# Tuning a nanobody against a DUF192 protein

A glutamate sits on a loop of our target, a DUF192 domain-containing protein from Syntrophothermus, offering its negative charge to the 119-residue nanobody modelled against it.

The target: MLVINLTRNQVLAERAVYAGTFWSRFRGWMGKKTAEFGEALLLDPCRSVHTFWMRFPIDVVFVSADGLVVHVIEKMEPFRFSPVVRRAKLVIELPPGVVSRTGTRAGDRLMLQNSGGIFL

The starting nanobody: QVQLVESGGGLVQAGGTLKLSCAASGSDLNFIYMAWYRQAPGKQRELVASISSDDITEYADSVKGRFTISKDNAENTLYLRMNSLKPEDTAVYYCKALQVRNGQAYAYWGQGTQVTVSS

Folding the sequences together gives this model.
């Protein structure tokens, strides 16, 4: 799955993994040693995340149902809770530094596309 | 409408250097993103390096410090300079480009070029 920031004309991820079940959303990237560039985890539905048992920091992007970035957290350290982001429908977890390198911020519009077409 | 053609592959000794090229042709060559992938026999295709329209580069950990991605917008050509090659780098290397048109992303792939690194 592709994650594109249309406002910035930047690719955030080429290989986003969809996590739509309770187990997959809860587990997230727990225990994973690193995240490669181009990877992402897409938690749906989701309005808050944790980094407990994470082995590296992550960038976190909170997205509304219409594809708008509503909040970002850069380099969220392991063993933390995010706030609950009321306007979020889904959350994208990224390798650290992707948000700063792409200039992604609240107000940006994302496009999510899989091989079958536009997801969001 | 877009064609990507890779070249520059071949047989090289371990520790050697190769430079791959990917020439883009067709209409509307404004890509938001270009990348090199590789696929070794019996393995899944993996992302090696990428470059954005703003020249932001990313590399797989296995190639950091050895490989350099670059592009020449005037010639519509993507490059991969590969130094300190290892037998593990043996694979078919593919060029990929992305366009966004009418709210959709379109991916284009080349046919691939073989790189073989002997010990």
């Amino acid at each position: 799955m592709l994650v594109i920031n249309l406002t910035r004309n930047q690719v955030l991820a080429e290989r986003a993994v969809y996590a739509g079940t309770f187990w997959s959303r809860f587990r997230g990237w727990m225990g994973k040693k690193t995240a490669e560039f181009g990877e992402a985890l897409l938690l749906d539905p989701c309005r808050s995340v944790h980094t407990f048992w994470m082995r590296f920091p992550i960038d976190v992007v909170f997205v509304s149902a219409d594809g708008l970035v509503v909040h970002v957290i850069e380099k969220m350290e392991p063993f933390r809770f995010s706030p609950v982001v009321r306007r979020a429908k889904l959350v994208i977890e990224l390798p650290p530094g992707v948000v700063s390198r792409t200039g992604t911020r609240a107000g940006d519009r994302l496009m999510l596309q899989n091989s079958g077409g536009i997801f969001l | 409408q877009v064609q990507l053609v890779e070249s520059g592959g071949g047989l090289v000794q371990a520790g050697g250097t190769l430079k791959l090229s990917c020439a883009a042709s067709g209409s509307d060559l404004n890509f938001i993103y270009m990348a090199w992938y590789r696929q070794a026999p019996g393995k899944q295709r993996e992302l090696v390096a990428s470059i954005s329209s703003d020249d932001i580069t990313e590399y797989a950990d296995s190639v950091k410090g050895r490989f350099t991605i670059s592009k020449d917008n005037a010639e519509n050509t993507l490059y991969l300079r590969m130094n300190s090659l290892k037998p593990e780098d043996t694979a078919v290397y593919y060029c990929k480009a992305l366009q966004v048109r009418n709210g959709q992303a379109y991916a284009y792939w080349g046919q691939g070029t073989q790189v073989t690194v002997s010990s």

That glutamate is E14, and it meets binder residues Y33, Y37 and K96. The site also takes in the target's strand residues L2, I4, N9, V11 and Q113, along with F37 on a loop and R101 on a helix. All structures and binding outcomes here are computed, so experiments might tell a different story. Each round tests one mutation on the working design, the best one so far.

1. Is the I32M variant a stronger or weaker binder than the starting design? Much weaker, by prediction. In the binder's CDR1, I32 rests against target I4 and N9, and with methionine no reliable binding pose emerges. A long, flexible chain may be a poor substitute for a compact, branched one.

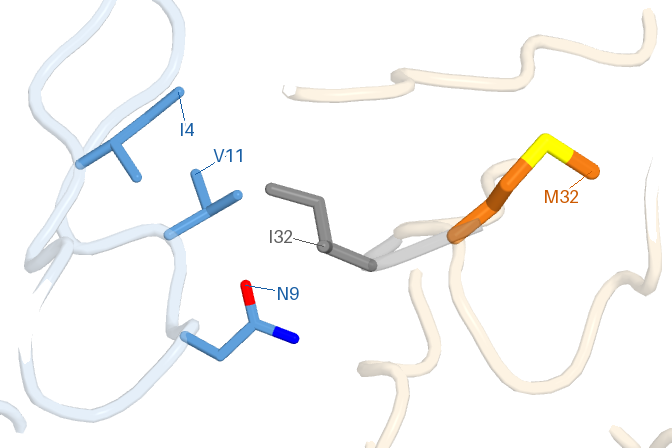
I32M overlaid on the earlier pose, with the old side chain gray, the new one orange, and target I4, N9 and V11 blue. Dashes in these pictures mark polar contacts in a single prediction; the text follows the consensus of the predictions, so the two can differ.

2. What happens to binding if we go with A35Q? It is predicted to weaken. This CDR1 alanine only grazes target E14, and the glutamine variant cannot be placed with confidence. There may be too little room for a larger polar group.

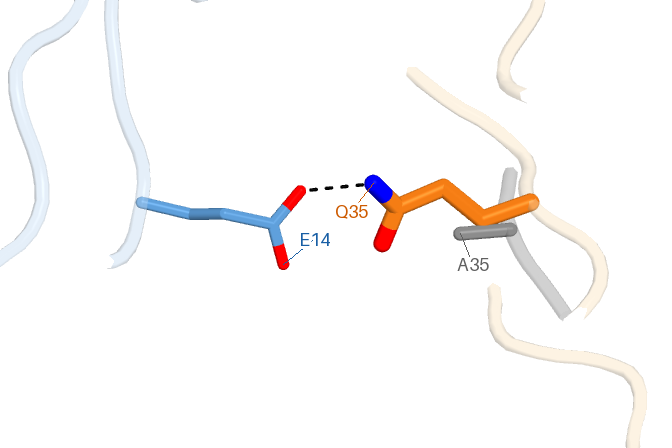
A35Q beside target E14.

3. Does I32Y compromise binding? Yes, predicted binding suffers badly. Isoleucine's fit against target I4 and N9 gives way to an uncertain pose, perhaps because an aromatic ring is too bulky for this stretch of strand.

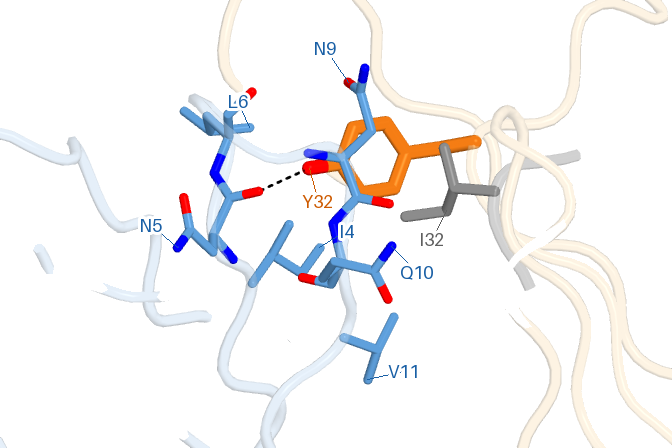
I32Y among target residues including I4, N9 and V11.

4. Is I32V stronger or weaker than the working design? Weaker, as modelled, though less drastically than methionine or tyrosine. The pose is again uncertain. Valine keeps isoleucine's branching but is a carbon smaller, and may fall short of target I4 and N9.

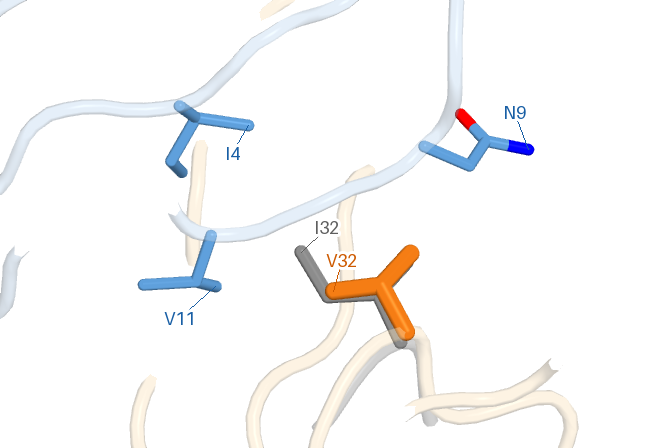
I32V with target I4, N9 and V11.

5. What does Y33F do to binding? Very little in the prediction, so tyrosine stays. The CDR1 ring still lies against target V11 but loses its packing and hydrogen bond with E14. Tyrosine's hydroxyl apparently brings little net benefit.

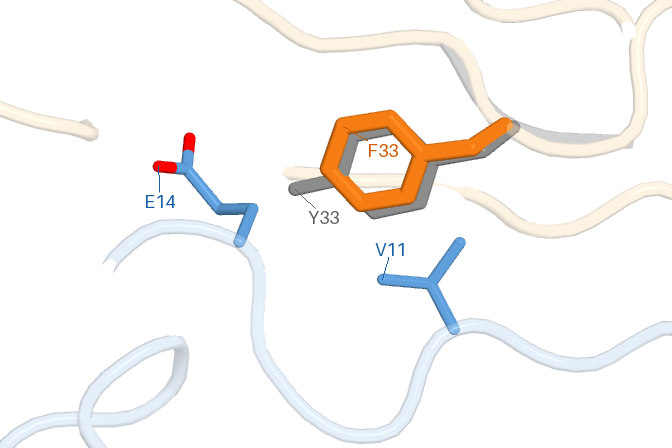
Y33F with target V11 and E14.

6. Does Y33H compromise binding? No, it strengthens predicted binding and joins the working design. Like tyrosine, histidine touches target V11 and E14 and hydrogen-bonds to the glutamate. Binder L47 now reaches E14 too, suggesting that the smaller polar ring lets the surfaces settle closer.

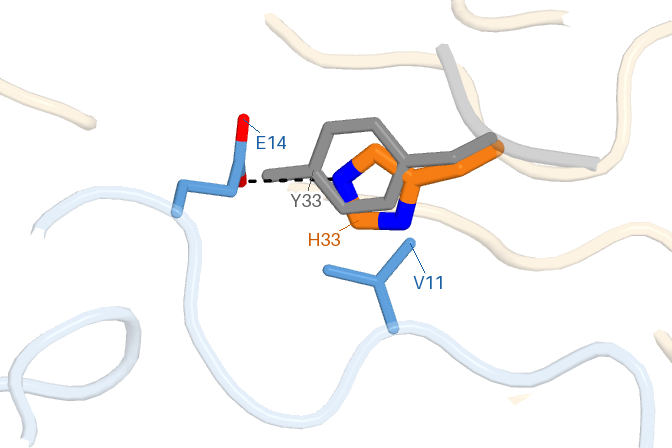
Y33H with target V11 and E14.

7. Is the I56V variant stronger or weaker? Neither: it is predicted to be about on par, and is not kept. Both side chains lean on target R101 from CDR2, so isoleucine's extra carbon seems dispensable here.

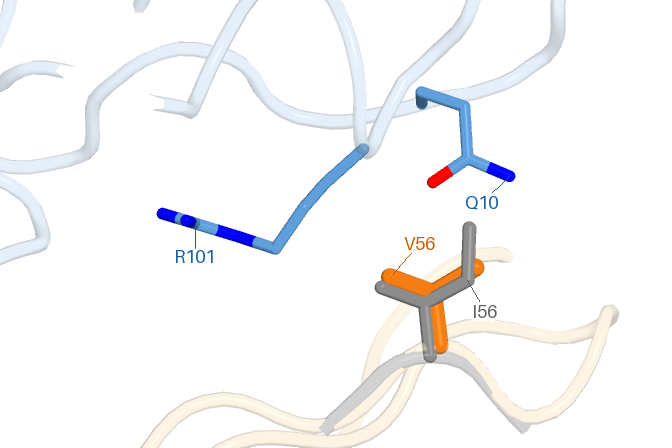
I56V near target Q10 and R101.

8. What happens if we choose Y59F? Computed binding gets weaker. Either ring at this CDR2 position merely brushes target F37, so the contacts do not explain the loss.

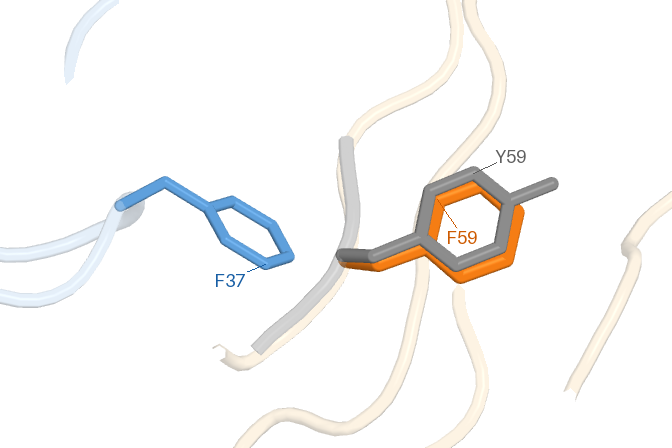
Y59F near target F37.

9. Does Y59E hurt binding? No, predicted binding is intact, though with no gain Y59 remains. Glutamate has the same marginal contact with target F37. It shares a polar tip with tyrosine that phenylalanine lacks, hinting that polarity matters more here than a ring.

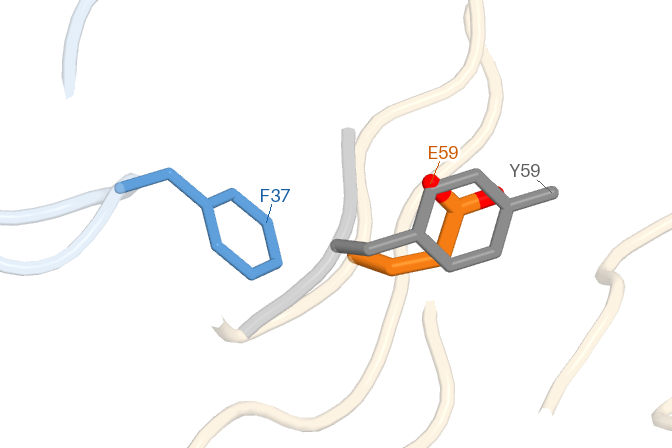
Y59E near target F37.

10. Does K96D make a stronger or weaker binder? A far weaker one is predicted. This CDR3 lysine forms a salt bridge with target E14, and aspartate leaves no convincing pose. Putting one negative charge opposite another probably turns attraction into repulsion.

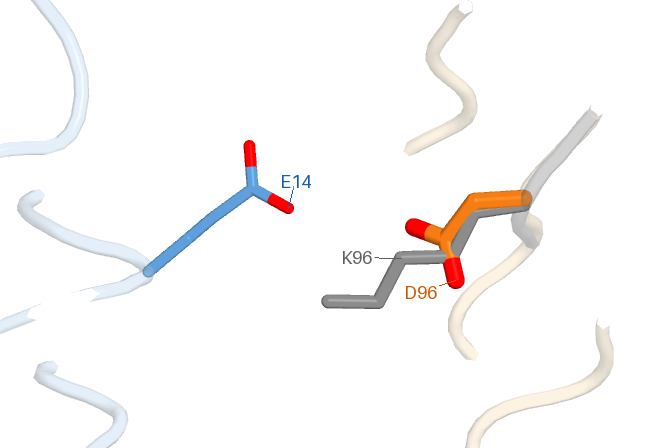
K96D overlaid on the earlier pose, beside target E14.

11. What happens to binding with A107E? It improves in the prediction, and the mutation is carried forward. Alanine had no steady partner, whereas glutamate reaches from CDR3 to target L2, presumably using its carbon stem. Binder V100 also gains contact with target M111, while binder I32 loses touch with I4.

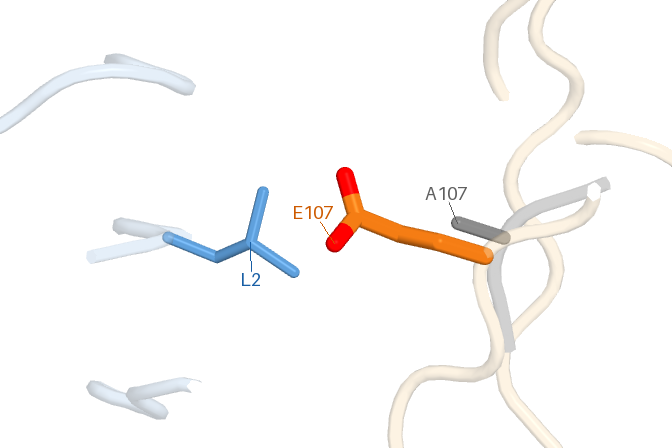
A107E beside target L2.

12. Does going back with H33Y compromise binding? Yes, modelled binding drops sharply, so histidine stays. Tyrosine makes the same kinds of contact with target V11 and E14, but its binder neighbors shift: L47 loses E14, and I32 trades V11 for I4. As in round 6, ring size seems to affect the surrounding fit.

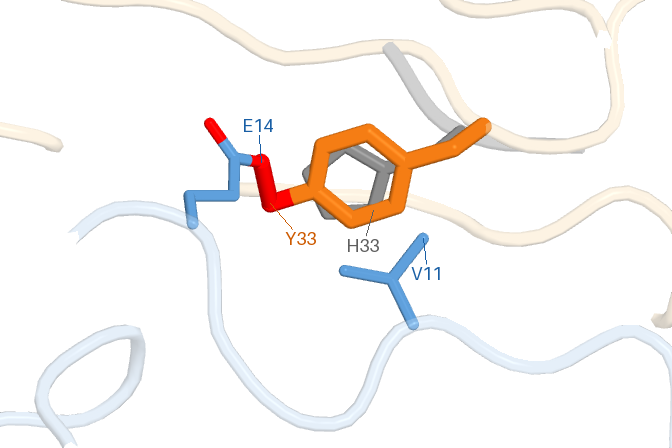
H33Y with target V11 and E14.

13. Is A105N stronger or weaker than the working design? It is expected to be far weaker. In CDR3, A105 makes a backbone hydrogen bond to target Q113, and the asparagine variant finds no dependable pose. A larger side chain may keep the backbone from coming close enough.

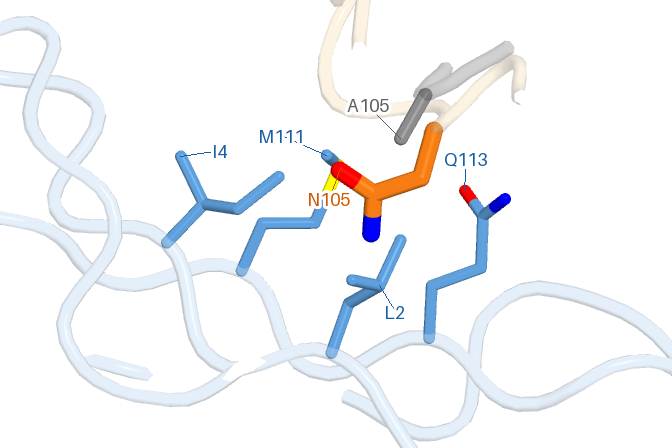
A105N overlaid on the earlier pose, with target L2, I4, M111 and Q113.

14. What if we go with E107G? Predicted binding gets much weaker. The contact with target L2 disappears, as do the binder-to-target pairings of I56 with R101 and V100 with M111, and the salt bridge from K96 to E14. Binder I32 does regain target I4. Such scattered losses suggest that glycine loosens CDR3 and shifts the whole nanobody.

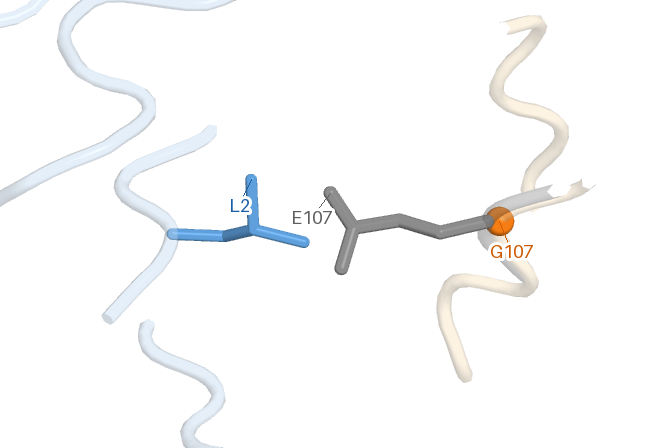
E107G beside target L2.

15. Is binding compromised by G103S? No, it is predicted to hold about level, and glycine is retained. Either residue at this CDR3 position only skims target M111 and I118.

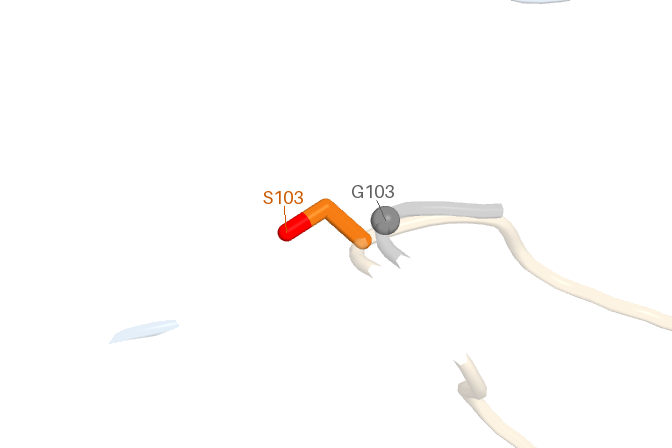
G103S, with no target residue close enough to draw.

16. Is the I32L variant stronger or weaker? Far weaker, as computed. By now isoleucine sits against target N9 and V11, while leucine holds no steady contact. Binder H33 and L47 also lose their packing against target E14, and V100 parts from M111. The two side chains are isomers, which points to shape as the cause.

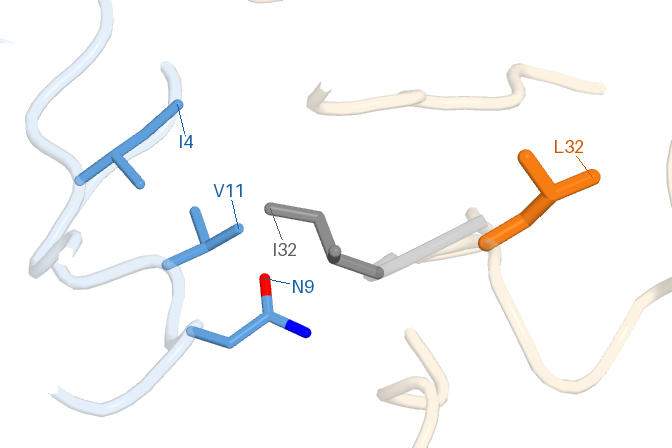
I32L with target I4, N9 and V11.

17. How does binding respond to L98I? It is predicted to improve, and I98 enters the working design. Both residues contact target L2 from CDR3, but binder I32 now recovers target I4. Branching nearer the backbone may seat this part of the nanobody better against the strands.

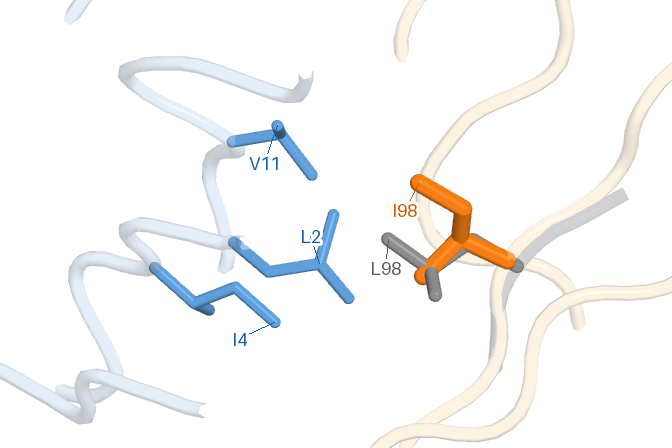
L98I with target L2, I4 and V11.

18. Does G103L compromise binding? No, the prediction is roughly unchanged, and the mutation is left out. Leucine adds a glancing touch on target L6 to those on M111 and I118. As with serine, the side chain seems too peripheral to matter much.

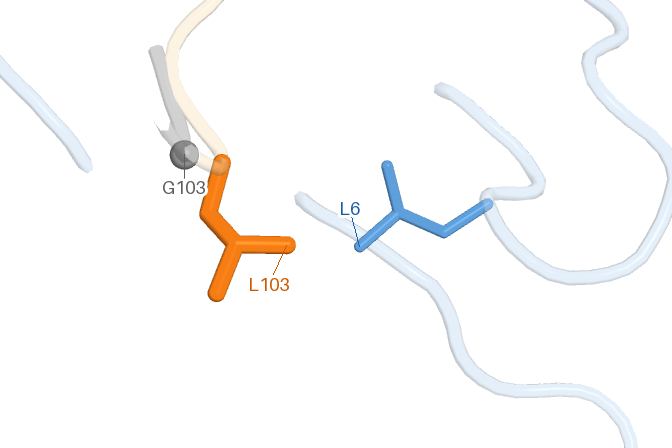
G103L near target L6.

The best design overall carries Y33H+L98I+A107E. It is predicted to bind far better than the start, though its modelled interface is only moderately confident.

Its sequence: QVQLVESGGGLVQAGGTLKLSCAASGSDLNFIHMAWYRQAPGKQRELVASISSDDITEYADSVKGRFTISKDNAENTLYLRMNSLKPEDTAVYYCKAIQVRNGQAYEYWGQGTQVTVSS

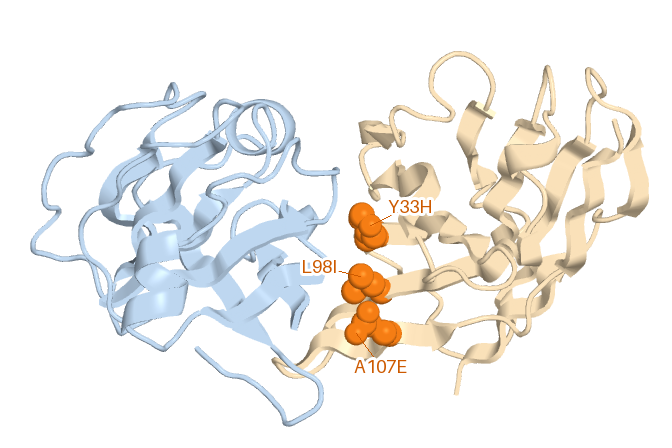
The final complex, with the target pale blue, the binder pale orange, and the Y33H+L98I+A107E side chains as orange spheres.

So what does this target want? Around its E14, the predictions favor a positive charge at binder position 96 and a small polar ring, histidine, at 33. Binder Y37 and L47 complete that cluster, though neither was varied.

Along the target's strands, they favor precise shapes: isoleucine at binder position 32 against I4, N9 and V11, with isoleucine at 98 and glutamate at 107 against L2. A small alanine suits 105, where the backbone bonds to target Q113. Binder E58 forms a salt bridge with target R101, D54 hydrogen-bonds to Q10 and V100 rests on M111, but their contributions are untested.

Binder position 103 is forgiving, 56 accepts valine, and 59 accepts glutamate. The predictions argue against reshaping I32, even subtly, and against an acid at 96, glycine at 107, phenylalanine at 59, or larger amide side chains in place of A35 and A105.